User: The target is the bacterial flagellar protein FlbD.

Target sequence: MINVTRLNGEPFVLNALYIEKVQALPDTTISLANGKTYFVQESVETVIQLSTDYYRNVGLIDLHAKVVDENDETN

Starting antibody Fv, with heavy (HC) and light (LC) chains each numbered sequentially: VH: EVQLVESGAEVKKPGSSVKVSCKASGYTFTSLLIHWVRQAPGQGLEWMGGIVDDQGESYYAQKFQGRVTITADESTSTAYMELSSLRSEDTAVYYCAREDPETHTYLDVWGQGTTVTVSS VL: QSALTQPASVSGSLGQSVTISCTGTSSDVKDYNYFSWYQQHPGKAPNLMIYEDKRASGVSNRFSGSKSGNTASLTISGLQAEDEADYYCSSRLGNLRFVFGGGTKLTVL

Predicted starting complex, target first:
Amino acid sequence: MINVTRLNGEPFVLNALYIEKVQALPDTTISLANGKTYFVQESVETVIQLSTDYYRNVGLIDLHAKVVDENDETN
Amino acid sequence: EVQLVESGAEVKKPGSSVKVSCKASGYTFTSLLIHWVRQAPGQGLEWMGGIVDDQGESYYAQKFQGRVTITADESTSTAYMELSSLRSEDTAVYYCAREDPETHTYLDVWGQGTTVTVSS
Amino acid sequence: QSALTQPASVSGSLGQSVTISCTGTSSDVKDYNYFSWYQQHPGKAPNLMIYEDKRASGVSNRFSGSKSGNTASLTISGLQAEDEADYYCSSRLGNLRFVFGGGTKLTVL
Repeated sequence: MINVTRLNGEPFVLNALYIEKVQALPDTTISLANGKTYFVQESVETVIQLSTDYYRNVGLIDLHAKVVDENDETN
Repeated sequence: EVQLVESGAEVKKPGSSVKVSCKASGYTFTSLLIHWVRQAPGQGLEWMGGIVDDQGESYYAQKFQGRVTITADESTSTAYMELSSLRSEDTAVYYCAREDPETHTYLDVWGQGTTVTVSS
Repeated sequence: QSALTQPASVSGSLGQSVTISCTGTSSDVKDYNYFSWYQQHPGKAPNLMIYEDKRASGVSNRFSGSKSGNTASLTISGLQAEDEADYYCSSRLGNLRFVFGGGTKLTVL
């Protein structure tokens, strides 16, 4: 989940795994695989960074859960 | 194919309000982004505002702020534009138009237009 | 706020080419982007012809669009009588806004 902001300033959370594309049109436009479209205040670069951090954290949480669980992964 | 069908022509007195509907058909599971554009007789196109139907998020041109309300009913795929405190200069054809869902920057499907006449 | 300037009218003879310009002139707008062109025949709704440098589905290859800076151009080659119409440019601005030019009446001689 990433934290983004509607054009009117209202915050919301978005599942970055569903993002199909992100474009500046000129508003930053997030298209989801389910056909939903969101316009956000964050730049394309910011959305990329938020999504990248999320993907890393999901991997890191999975690795750290599995490092606690990874040291027990053969359990 | 996507179609936008607007409500019928209206004749209104000054000071009243009008509500025009725009029903969309022929699409599936996408956000419907509807814009309203008007055209006074012999004049050009004028953007009034728009809405994303599944979020109820609406945006208005400054000229119409306070007089126009754009709403949507996602369950019926219908957008509405209500213009209040009507004046004779509000006599125009009112179009709804869909923002293209692939590019999001162009108005690719237009309603047939609703003629609103404001006269005493 | 944002203005798009088009010539009020242009004319051309059958078989010739014409170009209609559209210039963003507001100092409040850094860059005008995502220009599009709409054709409108009398009594009809506008119809999308060009978005950026691409033709809308079903539009003749006689129509082409281009952009340089804040000026977009619509070129119609091989003019036909049916091309006689009003032409509007538009640009997409932030906060979901569209802006339209004042329109250009094309007369085919």

All structures and binding effects here are computed predictions, not measurements.

Is complex formation with the target favoured or disfavoured by HC S31T/HC V52I/LC F98Y?

Reply: Favoured, in the prediction, so this variant becomes the incumbent. HC Thr31 keeps serine's hydrogen bonds to the backbone of target Gly35 and Thr37 and adds packing against Thr37. HC Ile52 rests on target Phe39, as valine does, while LC position 98 makes no lasting contact either way. Elsewhere, LC Arg92 gains a salt bridge to target Asp27, and some packing is lost. The extra carbon on each HC side chain may improve the fit, but no single mutation can be credited.

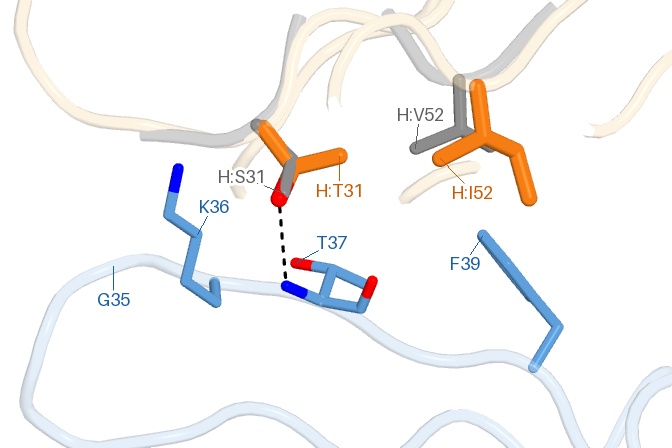
HC S31T/V52I beside target Gly35, Lys36, Thr37 and Phe39, with old side chains gray, new ones orange and target residues blue. Throughout, dashed lines are the polar contacts of just the one model drawn; the text counts only contacts that most of the models share.

User: What is the expected affinity change for the HC D54E/Q55N/E57A variant?

Reply: A large predicted decrease. In CDR-H2, HC Asp54 and Glu57 lose their salt bridges to target Lys36 and Arg6, respectively. Shortening HC Gln55 removes hydrogen bonds to target Arg6 and the Thr37 backbone, along with packing against Tyr38. Both reach and charge probably matter at this basic patch, though the mutations act together here.

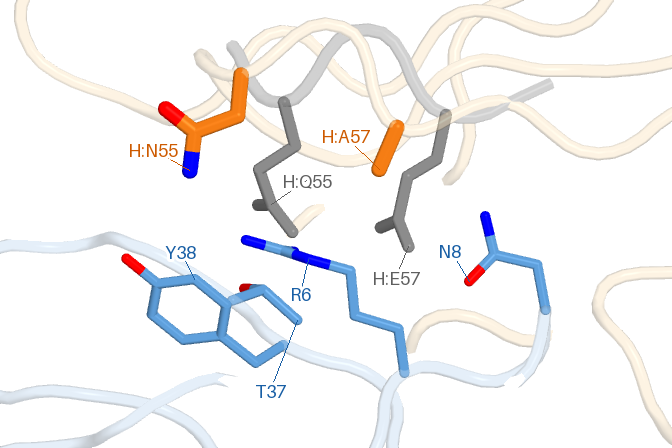
HC Q55N/E57A with target Arg6, Asn8, Thr37 and Tyr38.

User: How is the thermodynamic favourability of binding affected by HC I52E?

Reply: It is predicted to go down sharply. Glutamate still lies against target Phe39, but a carboxylate is probably a poor substitute for hydrocarbon beside that ring. Despite new hydrogen bonds elsewhere, HC Gln55 loses its bond to the target Thr37 backbone, and HC Glu57 its salt bridge to target Arg6.

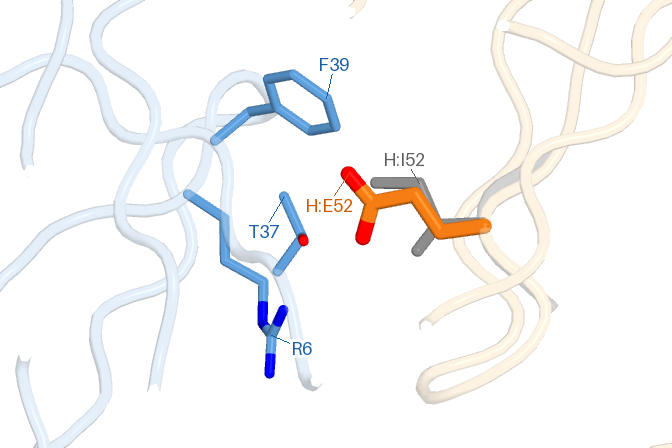
HC I52E with target Arg6, Thr37 and Phe39.

User: Does HC D53V give this binder better affinity than the incumbent has?

Reply: Yes, better predicted affinity, and the mutation is carried forward. Neither residue at this CDR-H2 position holds a contact with the target. HC Tyr59 gains packing against target Asn8 while HC His104 loses it against target Thr29, so the contacts offer no clear explanation.

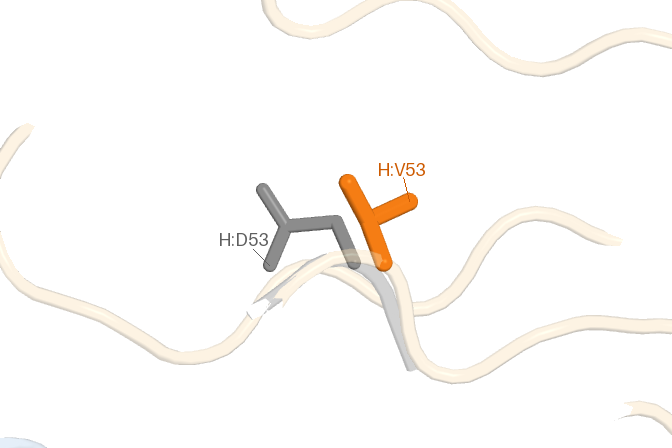
HC D53V, with no target residue near enough to show.

User: Is complex formation favoured or disfavoured by LC V29S?

Reply: Neither; modelled formation is essentially unaffected, and the incumbent stays. This CDR-L1 position does not engage the target as valine or serine.

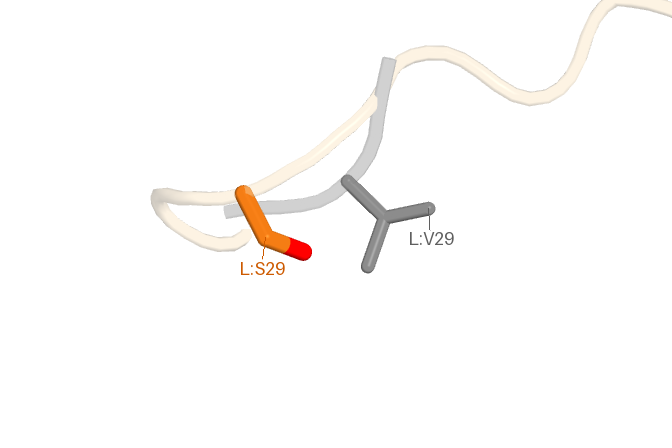
LC V29S, with no target residue within drawing range.

User: What affinity change is expected for HC D54T?

Reply: A decrease is expected. HC Asp54 forms a salt bridge with target Lys36, whereas neutral threonine finds no stable partner. Losing that pairing with nothing in return is the likely cost.

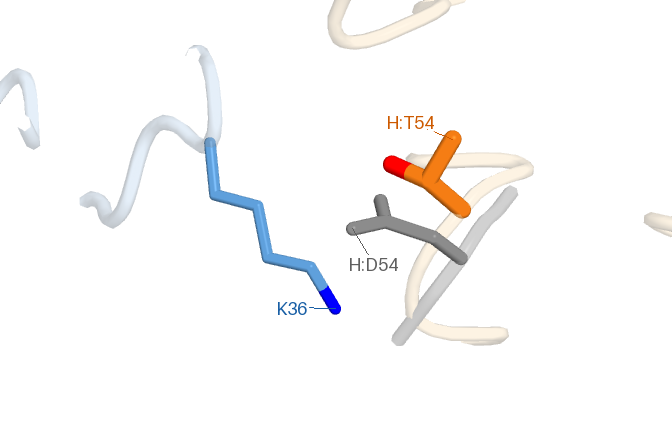
HC D54T with target Lys36.

User: How does HC T31S/LC D31E/LC Y34F affect the favourability of binding?

Reply: It is computed to be about unchanged, so the incumbent stands. HC Ser31 keeps the contacts with target Thr37 and adds a backbone hydrogen bond to Gly35. LC position 31 stays unengaged. Lacking a hydroxyl, LC Phe34 loses the hydrogen bond to the target Ala24 backbone but still covers Leu25 and Pro26, suggesting that the ring matters more.

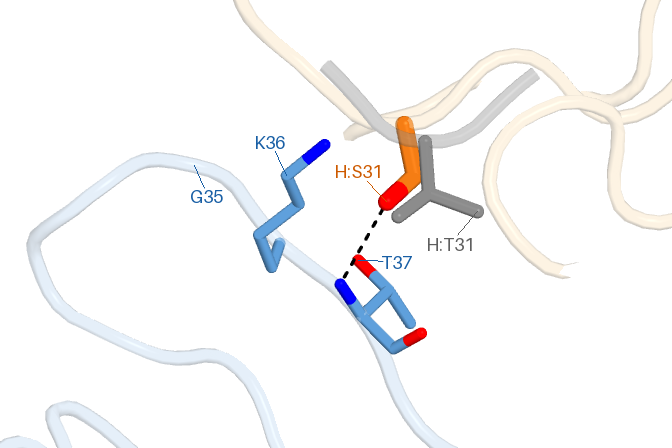
HC T31S with target Gly35, Lys36 and Thr37.

User: Does HC E57A alone give better affinity than the incumbent has?

Reply: No, poorer predicted affinity. HC Glu57 both lies along target Arg6 and pairs with its charge, while alanine hardly reaches it. Either loss could contribute.

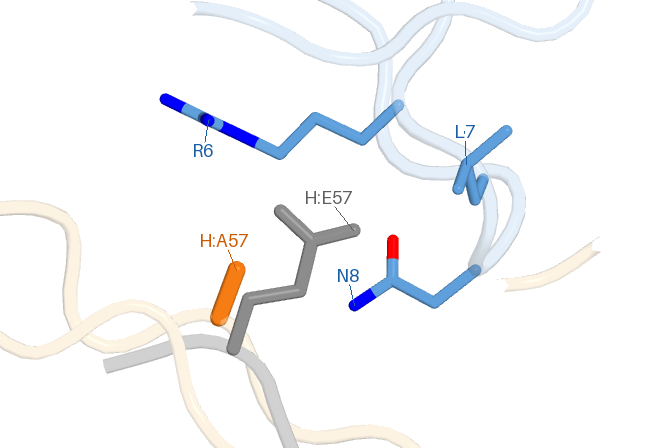
HC E57A with target Arg6, Leu7 and Asn8.

User: Does HC T30I favour or disfavour complex formation?

Reply: Neither, by the prediction, and it is not kept. HC Thr30 in CDR-H1 only grazes target Gly35, whereas isoleucine settles against Gly35 and Lys36. However, the salt bridge from HC Asp54 to that lysine disappears, so gain and loss may cancel.

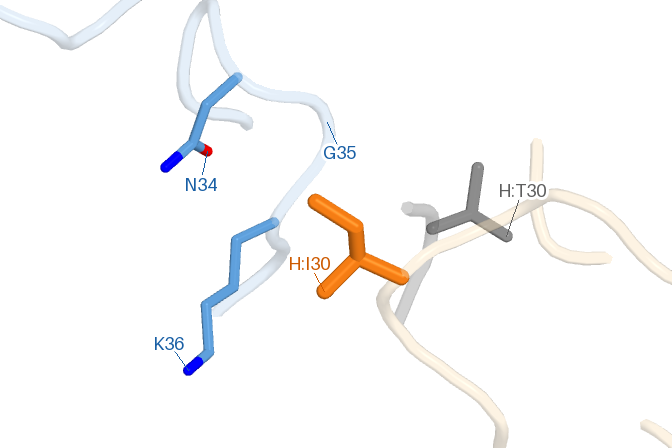
HC T30I with target Asn34, Gly35 and Lys36.

User: What is the expected affinity change for the LC L96W variant?

Reply: None to speak of is predicted, so leucine stays. Tryptophan preserves this CDR-L3 position's backbone hydrogen bond to target Asp27 and its packing against Phe39, but loses contact with Leu7. Even with added packing from HC His104 and LC Arg92, the larger side chain brings no apparent advantage.

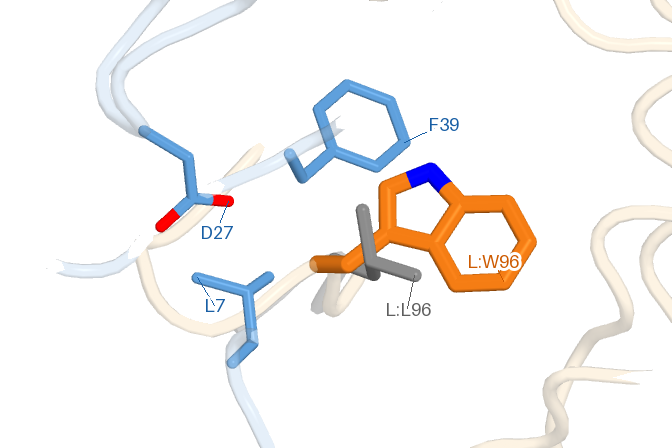
LC L96W with target Leu7, Asp27 and Phe39.

User: How is the favourability of binding affected by HC D54G/E99R/H104L?

Reply: It goes down steeply in the prediction. HC Gly54 cannot form the salt bridge to target Lys36. In CDR-H3, HC His104 sits against target Thr37 and Phe39, whereas leucine only brushes the surface. HC position 99 reverses its charge while remaining marginal to target Phe39. HC Gln55 also loses its hydrogen bond to target Arg6. The result agrees with HC D54T, but each mutation's share is unknown.

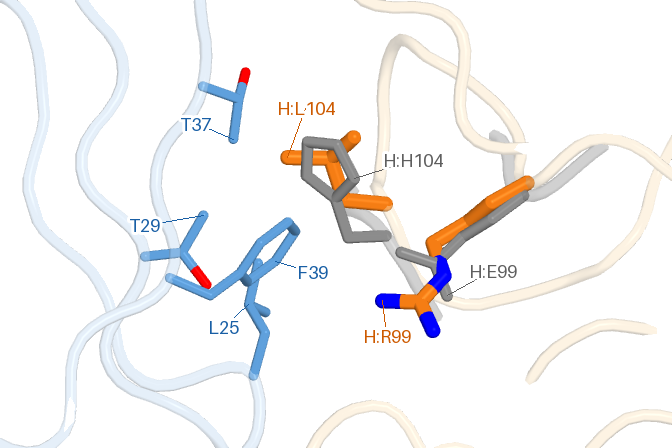
HC E99R/H104L with target Leu25, Thr29, Thr37 and Phe39.

User: Does HC L33V give better affinity than the incumbent has?

Reply: Yes, better computed affinity, making this variant the incumbent. Both side chains at this CDR-H1 position touch target Phe39, and the other contacts hold. The shorter, beta-branched valine may fit more comfortably beside the ring, although the contacts alone do not explain the gain.

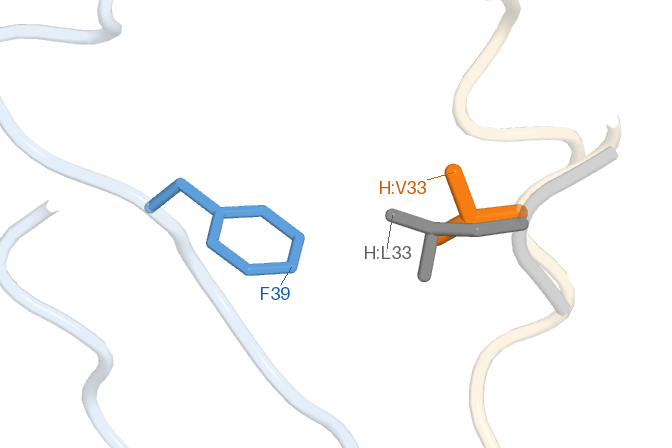
HC L33V with target Phe39.

User: Is complex formation favoured or disfavoured by HC F29Y/HC T30I/LC V29S?

Reply: Neither; predicted formation is much the same, and the incumbent remains. HC position 29 only skims the target with either ring, and LC Ser29 stays out of contact. HC Ile30 trades a glancing touch on target Gly35 for packing against Asn34 and Lys36, but again extra contact there comes without a net benefit.

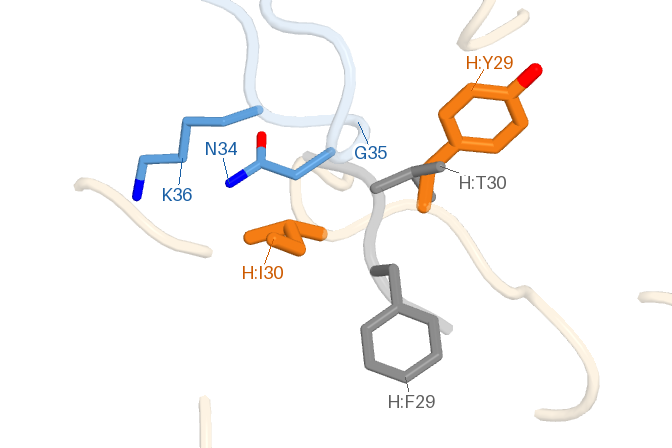
HC F29Y/T30I with target Asn34, Gly35 and Lys36.

User: What affinity change is expected for HC F29H/HC E57H/LC Y34F?

Reply: Essentially none is expected, so these are not adopted. HC position 29 remains peripheral. HC His57 loses the salt bridge to target Arg6 but, unlike alanine, still lies against it. LC Phe34 again keeps its packing without the bond to target Ala24, and HC Tyr59 lets go of target Asn8. Covering Arg6 may matter more than pairing with its charge, though the accompanying mutations blur that inference.

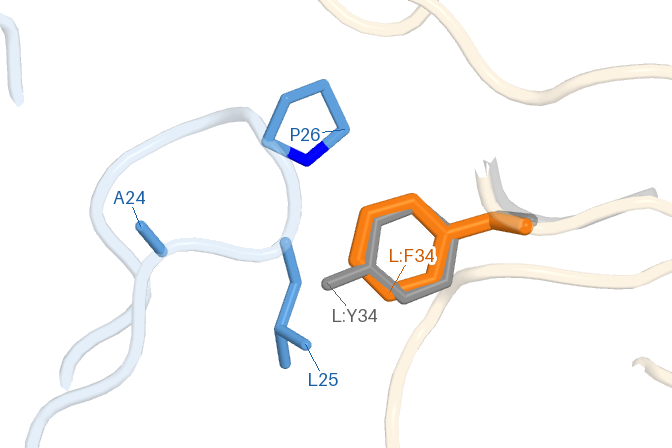
LC Y34F with target Ala24, Leu25 and Pro26.

User: How does HC F29Y/HC T31N/LC L96I affect the thermodynamic favourability of binding?

Reply: It is modelled to go down. HC Tyr29 makes no lasting contact, and LC Ile96 reproduces leucine's interactions. HC Asn31 adds hydrogen bonds to target Gly35 and Thr37 and packing against Lys36, yet HC Gln55 loses its hold on the target Thr37 backbone and Tyr38. That disruption may outweigh the additions.

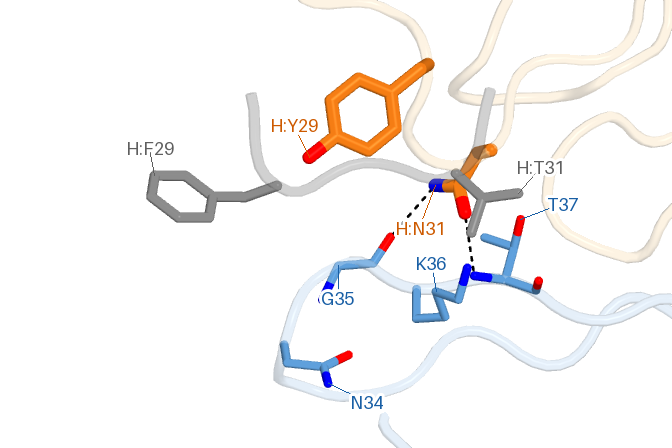
HC F29Y/T31N with target Asn34, Gly35, Lys36 and Thr37.

User: Does LC R92W improve on the incumbent's affinity?

Reply: No, predicted affinity is far poorer. LC Arg92 in CDR-L3 forms a salt bridge with target Asp27. Tryptophan presses against target Pro26 and Asp27, probably covering the carboxylate without balancing its charge. The effects also spread: HC His104 loses its hydrogen bond and packing with target Thr37, and HC Tyr59 its bond to the target Asn8 backbone.

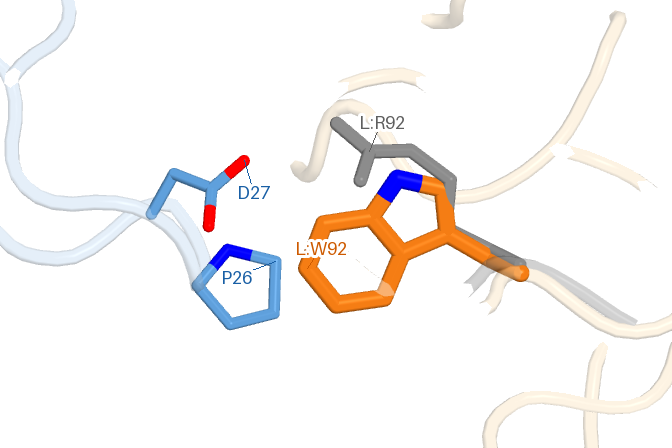
LC R92W with target Pro26 and Asp27, the old binder overlaid on the new pose.

User: Is complex formation favoured or disfavoured by LC G94P?

Reply: Neither, as computed, so glycine stays. LC Gly94 lightly touches target Pro26 and Asp27, while proline rests against Pro26. CDR-L3 seems to tolerate the stiffer residue without profiting from the contact.

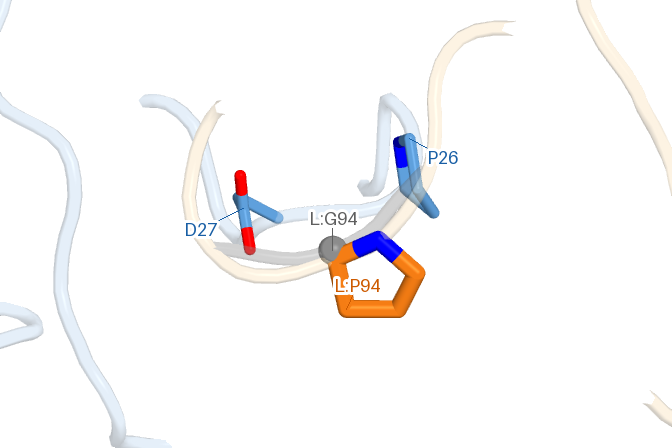
LC G94P with target Pro26 and Asp27.

User: What is the expected affinity change for HC T31N alone?

Reply: A predicted decrease. Asparagine again adds hydrogen bonds to target Gly35 and Thr37 and packing against Lys36. However, HC Gln55 and His104 both lose their contacts with target Thr37. The longer amide may compete with them for this strand, which could also account for the earlier variant containing it.

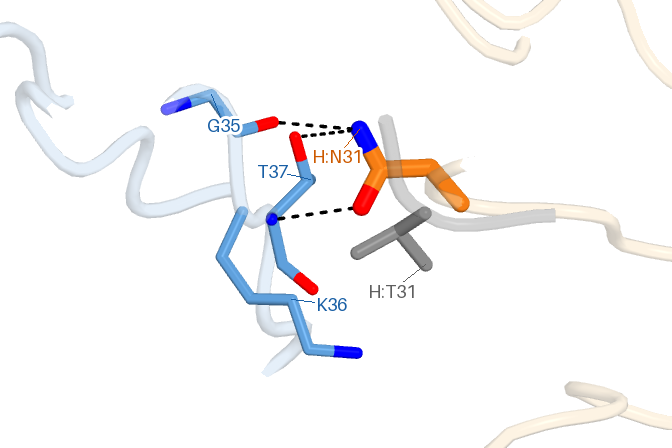
HC T31N with target Gly35, Lys36 and Thr37.

User: Which design is best overall, and what does this target want from a binder?

Reply: The best carries HC S31T/L33V/V52I/D53V and LC F98Y. It is predicted to bind far better than the starting antibody, with a confidently modelled interface.

Final sequence: VH: EVQLVESGAEVKKPGSSVKVSCKASGYTFTTLVIHWVRQAPGQGLEWMGGIIVDQGESYYAQKFQGRVTITADESTSTAYMELSSLRSEDTAVYYCAREDPETHTYLDVWGQGTTVTVSS VL: QSALTQPASVSGSLGQSVTISCTGTSSDVKDYNYFSWYQQHPGKAPNLMIYEDKRASGVSNRFSGSKSGNTASLTISGLQAEDEADYYCSSRLGNLRYVFGGGTKLTVL

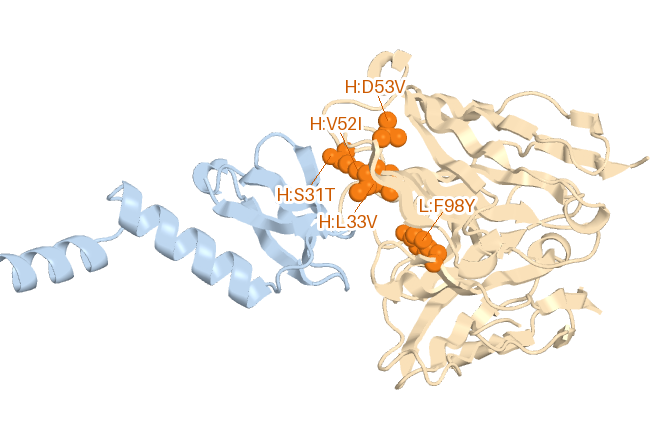
The whole final complex, with the target pale blue, the binder pale orange and side chains that differ from the start as orange spheres.

The predictions favour nonpolar side chains around target Phe39: compact HC Val33, HC Ile52 and the more permissive LC Leu96. They also favour complementary charges, with LC Arg92 facing target Asp27 and HC Asp54 facing target Lys36. HC position 57 should reach target Arg6, as glutamate does and histidine apparently can.

Along the target strand containing Thr37, they favour a small hydroxyl residue at HC position 31, leaving HC Gln55 and His104 free to make their hydrogen bonds. An aromatic ring at LC position 34 covers target Leu25 and Pro26. Valine is preferred to aspartate at HC position 53, despite making no direct contact.

The predictions argue against glutamate at HC position 52, asparagine at HC position 31, alanine at HC position 57, and giving up the charge pairs of HC Asp54 or LC Arg92. Extra packing from HC position 30 or LC position 94 offers little, and new contacts are a poor trade when they displace established ones.